# Tuning a minibinder against an archaeal MoaD/ThiS family protein

Target, a MoaD/ThiS family protein: MPKIRVKLFANLREFTGTKELDVDSGTVRDVLQKLCRKFPGFEKMIFDGEKIKPYINVFLNGMNVLDNGGLETMLHTDDEIAIFPPVSGG

Starting binder, 63 residues: DEESAEIIAELFEKLRKLMAEFAEKKGTTTPENMFKNLVKNGGDFLSAIQAMIEYIEDELEEQ

Folding the sequences together gives this model.
């Protein structure tokens, strides 16, 4: 399994108590699912059913995943995933 | 409000400098595209600035 660096920002960092961690995973979706298992409640912050919530930004090596292959994008060792939460309006 | 605008302007200047440093040291403008995505995708401007500062600083420290 590729070793992936995951970086969490803003209120995701506050919620999880960590700014970064390594995850062994083959796809973006698997990374997110492992985060949900590791941090109870994380799924409610980023998922709406099986889809990512509309204002969550997930970058794979700086490229927005949803514009470039979606959650089934395959990962390689040294890949970095950066997750930014939605900005709450009002 | 004027206090928030001053904070935003100060942080944006910091972000601009960090983006320039990132481009010089890493040879890419990827953080600029990321910032545009955060703002375009419903992002509060202040929160997007702060998140990108965190990102760039973390990436620059890993060298």
């Amino acid at each position: 399994m590729p070793k992936i660096r995951v970086k969490l920002f803003a209120n995701l960092r506050e919620f999880t108590g960590t700014k970064e961690l390594d995850v062994d995973s083959g796809t973006v979706r698997d990374v997110l699912q492992k985060l949900c298992r590791k941090f109870p409640g994380f799924e409610k912050m980023i998922f709406d059913g099986e889809k990512i919530k509309p204002y969550i930004n997930v970058f794979l090596n700086g490229m927005n995943v949803l514009d470039n292959g979606g959650l089934e994008t395959m990962l390689h060792t040294d890949d970095e995933i950066a997750i930014f939460p939605p900005v709450s309006g009002g | 409000d004027e206090e928030s605008a001053e904070i935003i302007a100060e942080l944006f200047e910091k972000l601009r400098k960090l983006m320039a440093e990132f481009a010089e040291k890493k040879g890419t403008t990827t953080p600029e595209n990321m910032f545009k995505n955060l703002v375009k995708n419903g992002g509060d401007f202040l929160s997007a600035i702060q998140a990108m500062i965190e990102y760039i600083e973390d990436e620059l420290e890993e060298q």

The site centers on target strand residues F9, F59 and F84, bordered by polar and charged side chains. The binder meets it with helices 2 and 3. All structures and outcomes here are computed, not measured. Mutations are always in the binder, and the starting design is the first lead.

## Trial 1

Problem: Do N37W, L38R and N41M together raise, lower or preserve predicted binding?

Solution: They lower it sharply, leaving no reliable pose. In helix 2, N37 and N41 lose the amides that hydrogen-bond to target N64 and N57. Replacing L38 also puts a charge toward target F59 and F84, probably a poor match.

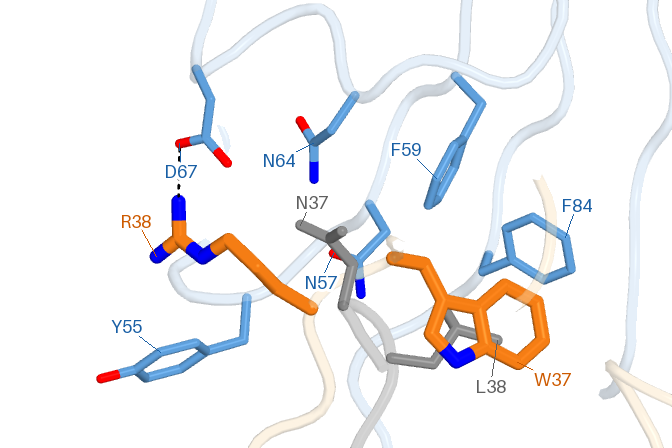
L38R and N37W near target N57, F59, N64 and F84, with old side chains gray, new ones orange and target residues blue. Here and below, any dashes link polar atoms that lie close in one sampled model; the text counts only contacts that most of the models share.

## Trial 2

Problem: Would the G43V, D44F, Y55M variant be predicted to bind less well than the current lead?

Solution: Yes, far less well. Loop residues G43 and D44 only graze target V87, but Y55 in helix 3 rests against target F9, A82 and F84. Losing its ring may matter, as may crowding the loop.

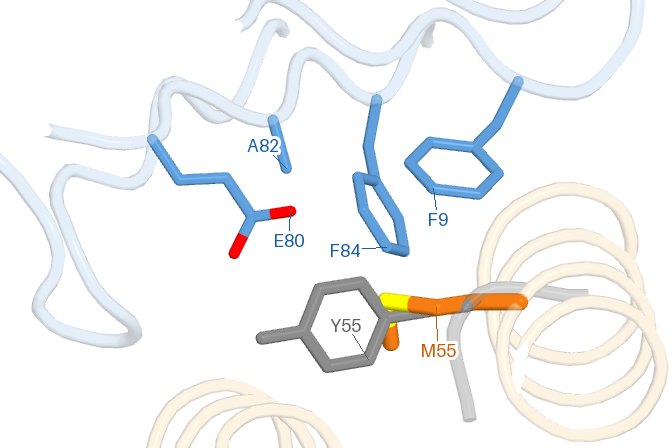
Y55M beside target F9, E80, A82 and F84.

## Trial 3

Problem: Is any binding penalty predicted from Y55E, D58E and E59K?

Solution: Yes, a heavy one. D58 and E59 in helix 3 pair with target R13 and K7, but the variant's placement is uncertain. Y55E is a likely culprit, bringing an acid toward the target's aromatic rings and its E80.

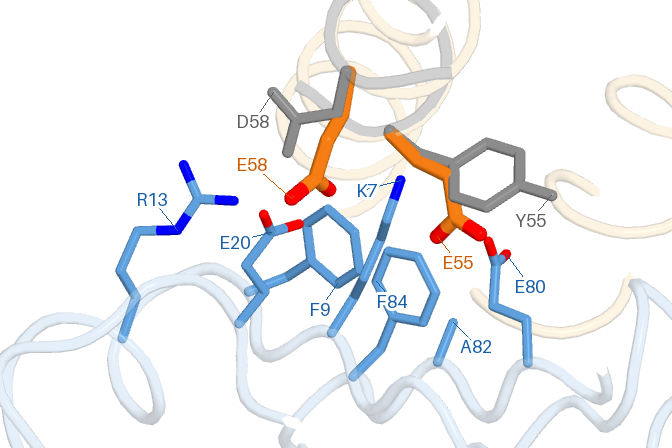
Y55E and D58E overlaid on the earlier pose, near target F9, R13, E80 and F84.

## Trial 4

Problem: A binder must at least match the current lead. Is the D44S, A51P, E54P variant expected to clear that bar?

Solution: No, it falls far short. A51 contacts target F84, while E54 contacts target F9 and R13. Prolines cannot donate backbone hydrogen bonds, so they probably distort helix 3.

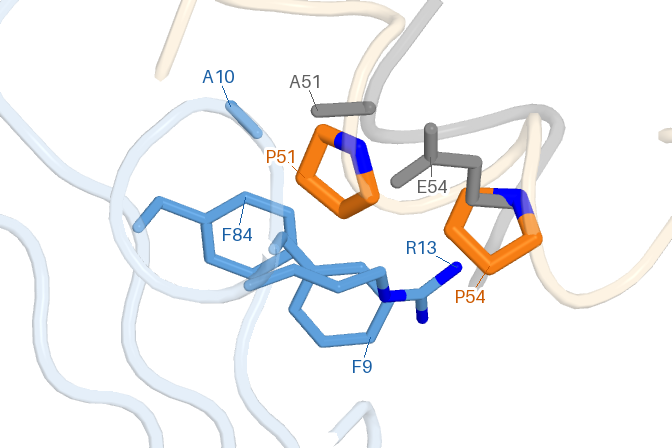
E54P and A51P overlaid on the earlier pose, near target F9, R13 and F84.

## Trial 5

Problem: What is the predicted binding outcome of F35Y, L38M and Y55F?

Solution: No meaningful shift, so the lead stays. Position 35 makes no lasting target contact. M38 keeps target F59 and F84 but loses N57. F55 keeps target F9 and F84 but loses A82 and the hydrogen bond to E80. Binder N37 gains a hydrogen bond to target D67. The tyrosine hydroxyl appears dispensable.

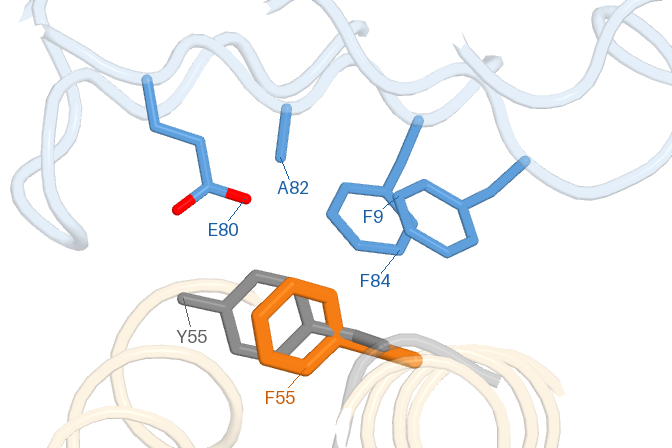
Y55F beside target F9, E80 and F84.

## Trial 6

Problem: Do M34I, D44E and E59L raise, lower or preserve predicted binding?

Solution: They lower it, and no dependable pose emerges. M34 in helix 2 lies across target F59, G62 and F84, where branched isoleucine may fit less well. E59L also removes a salt bridge to target K7.

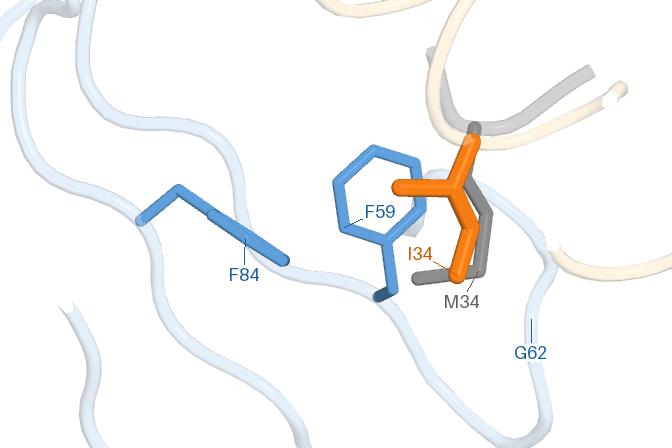
M34I beside target F59, G62 and F84.

## Trial 7

Problem: Would the M34T, L38R, Y55I variant be predicted to bind less well than the current lead?

Solution: Yes, much less well. All three original side chains touch target F84. A shorter polar residue, a charge and a lost ring plausibly dismantle this hydrophobic cluster.

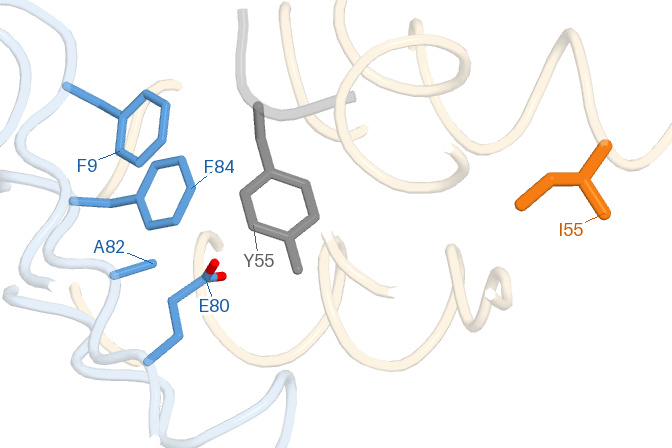
Y55I overlaid on the earlier pose, near target F9 and F84.

## Trial 8

Problem: Is any binding penalty predicted from A51N, E54T and D58E?

Solution: None; they bring a gain, and this variant becomes the current lead. N51 still contacts target F84. T54 keeps target F9 but gives up the salt bridge to R13, which the longer E58 retains. Binder Y55 shifts its packing from target A82 to E80. One acid seems enough for the arginine, though the contacts do not clearly explain the gain.

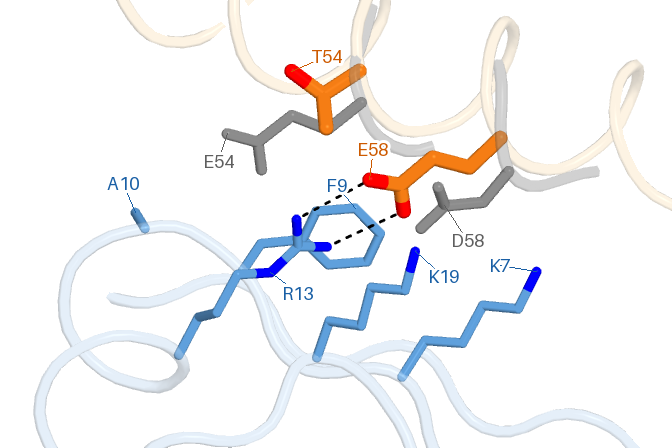
D58E and E54T near target F9 and R13.

## Trial 9

Problem: Is the L38N, G42D, N51M variant expected to be at least as good as the current lead?

Solution: No, it falls well short, with no settled pose. L38N puts a polar amide where leucine covers target F59 and F84, a plausible cost. G42D adds charge at the site's edge, and N51M adds bulk near target F84.

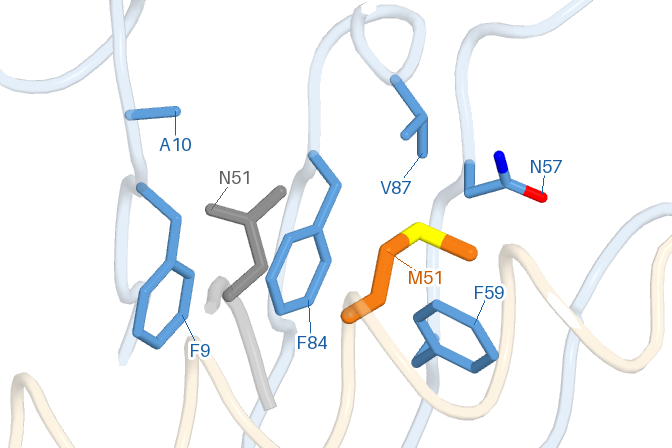
N51M near target F9, F59 and F84.

## Trial 10

Problem: What is the predicted binding outcome of T30Q, Y55A and E58F?

Solution: A large reduction. T30 in helix 2 only brushes the target. Removing the ring at 55 and the acid paired with target R13 probably matters more.

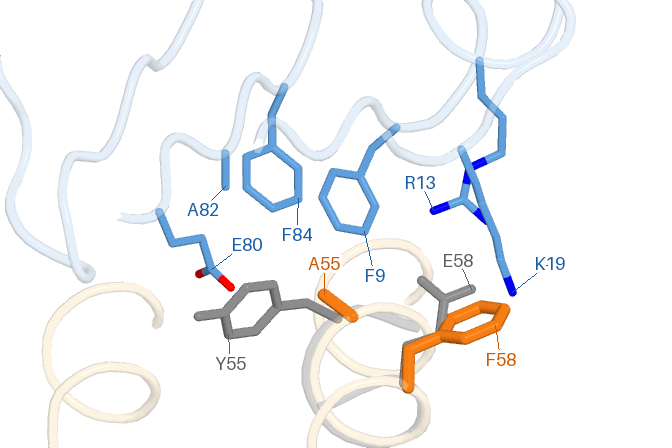
Y55A and E58F overlaid on the earlier pose, near target F9, R13 and F84.

## Trial 11

Problem: Do M34R, N41T and E59L raise, lower or preserve predicted binding?

Solution: They lower it greatly. Arginine likely sits badly between target F59 and F84. The other mutations remove the amide bonded to target N57 and the acid paired with target K7.

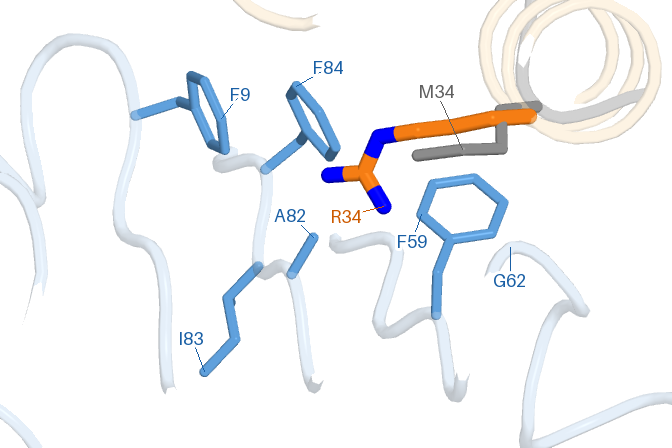
M34R overlaid on the earlier pose, near target F59, G62 and F84.

## Trial 12

Problem: Would the G42T, Y55F, E59K variant be predicted to bind less well than the current lead?

Solution: No, better, and it becomes the current lead. T42 remains peripheral, while binder N37 gains a hydrogen bond to target D67. F55 keeps target F9 and F84 but drops the hydrogen bond to E80. K59 forms a salt bridge with target E80, which E59 would repel, although it now lies near the like-charged target K7. This exchange may be favorable, but no variant isolates it.

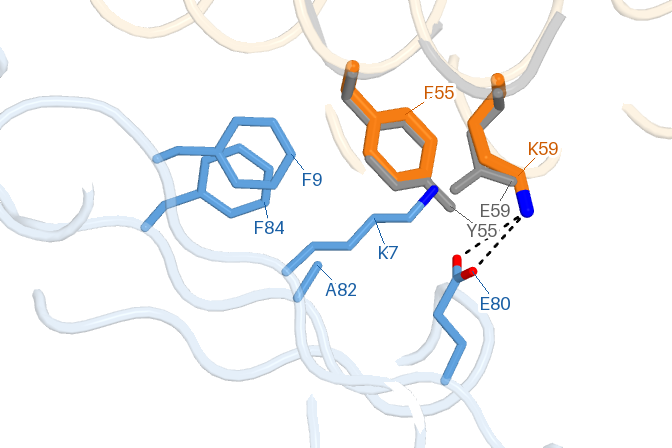
Y55F and E59K near target K7, F9, E80 and F84.

## Trial 13

Problem: Is any binding penalty predicted from M34Q, L38V and F55L?

Solution: Yes, a severe one. The cluster around target F84 becomes more polar at 34, shorter at 38 and nonaromatic at 55. It probably no longer covers that surface snugly.

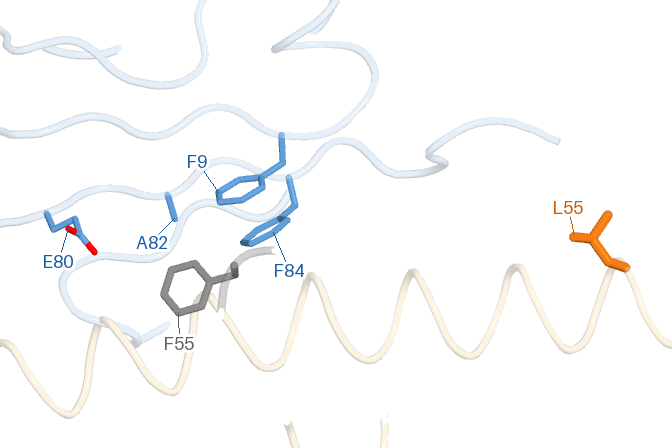
F55L overlaid on the earlier pose, near target F9 and F84.

## Trial 14

Problem: Is the T28S, N37S, L38M variant expected to be at least as good as the current lead?

Solution: Yes, it roughly matches the lead, which stays. Loop position 28 is off the interface. S37 keeps the hydrogen bond to target N64 but loses the one to D67. M38 still covers target F59 and F84, and binder T42 gains contact with target Y55.

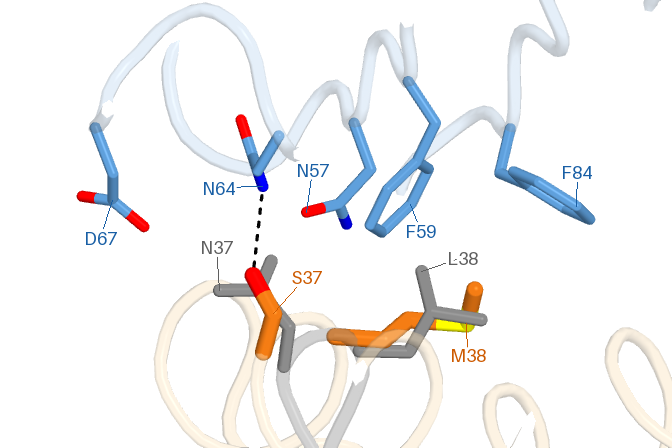
N37S and L38M near target F59, N64, D67 and F84.

## Trial 15

Problem: What is the predicted binding outcome of T30K, I49L and Q50I?

Solution: A steep reduction, with no trustworthy pose. T30 lies against target G62, where a long, charged lysine may not fit. I49 and Q50 in helix 3 make no consistent target contact, so contacts say little about their part.

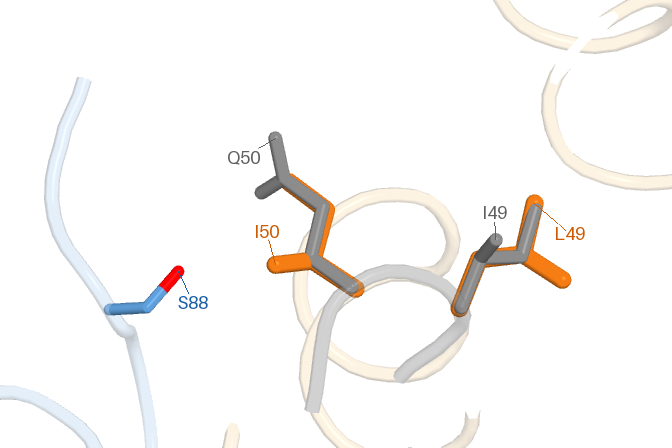
Q50I and I49L overlaid on the earlier pose, near target S88.

## Trial 16

Problem: Do A5E, I7K and Q50I raise, lower or preserve predicted binding?

Solution: They raise it, and this variant becomes the current lead. Binder positions 5 and 7 in helix 1 stay off the interface, while I50 adds hydrophobic contact with target V87. Binder N51 gains a hydrogen bond to the backbone of target P85, and T42 settles against target Y55. Q50I may contribute here, which points to its companions as the trouble in trial 15.

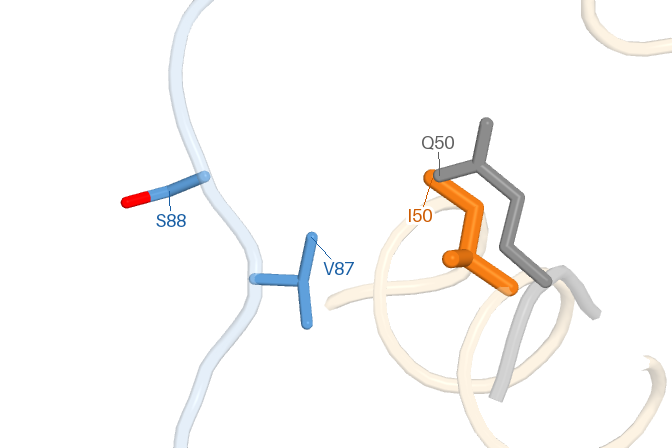
Q50I near target V87 and S88.

## Trial 17

Problem: Would the L38M, T54E, E61A variant be predicted to bind less well than the current lead?

Solution: No, about as well, so the lead stays. M38 again keeps target F59 and F84, position 61 is off the interface, and binder S47 picks up target P86. E54 restores a salt bridge to target R13 without a net gain, suggesting that E58 suffices.

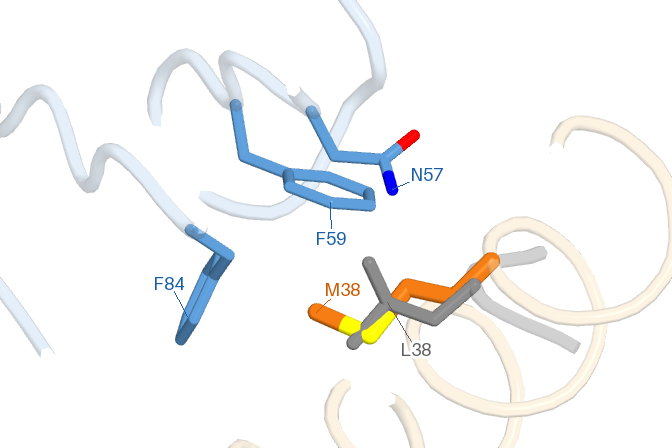
L38M beside target N57, F59 and F84.

## The best design

The trial 16 variant is the best overall, with a confidently modelled interface and far better predicted binding than the start. It carries A5E, I7K, G42T, Q50I, A51N, E54T, Y55F, D58E and E59K.

Final binder: DEESEEKIAELFEKLRKLMAEFAEKKGTTTPENMFKNLVKNTGDFLSAIINMITFIEEKLEEQ

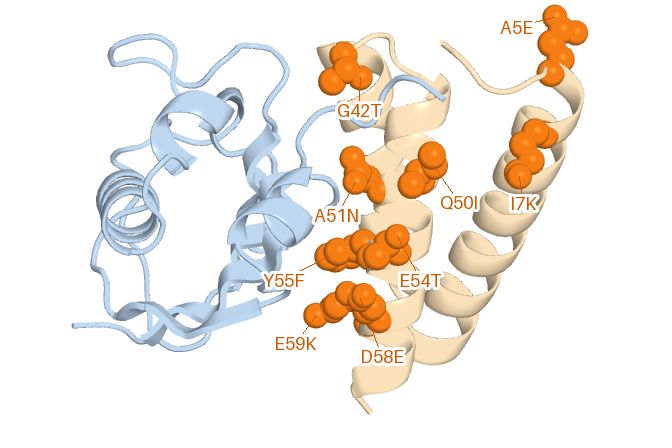
The final complex, with the target pale blue, the binder pale orange and side chains that differ from the start as orange spheres.

## What this target wants

The predictions favor a hydrophobic center over target F9, F59 and F84: methionine at binder position 34, leucine or methionine at 38, and phenylalanine or tyrosine at 55. Isoleucine at 50 extends this to target V87.

Around the center, they favor asparagine or serine at 37 for target N64, asparagine at 41 for target N57, and asparagine at 51 for the target P85 backbone. An acid at 58 pairs with target R13, lysine at 59 with target E80, and glutamate at 62 with target K7.

They disfavor charged or polar residues at 34 and 38, loss of the ring at 55, prolines in helix 3 and long side chains at 30. Because mutations come in groups, these single-position preferences remain inferences.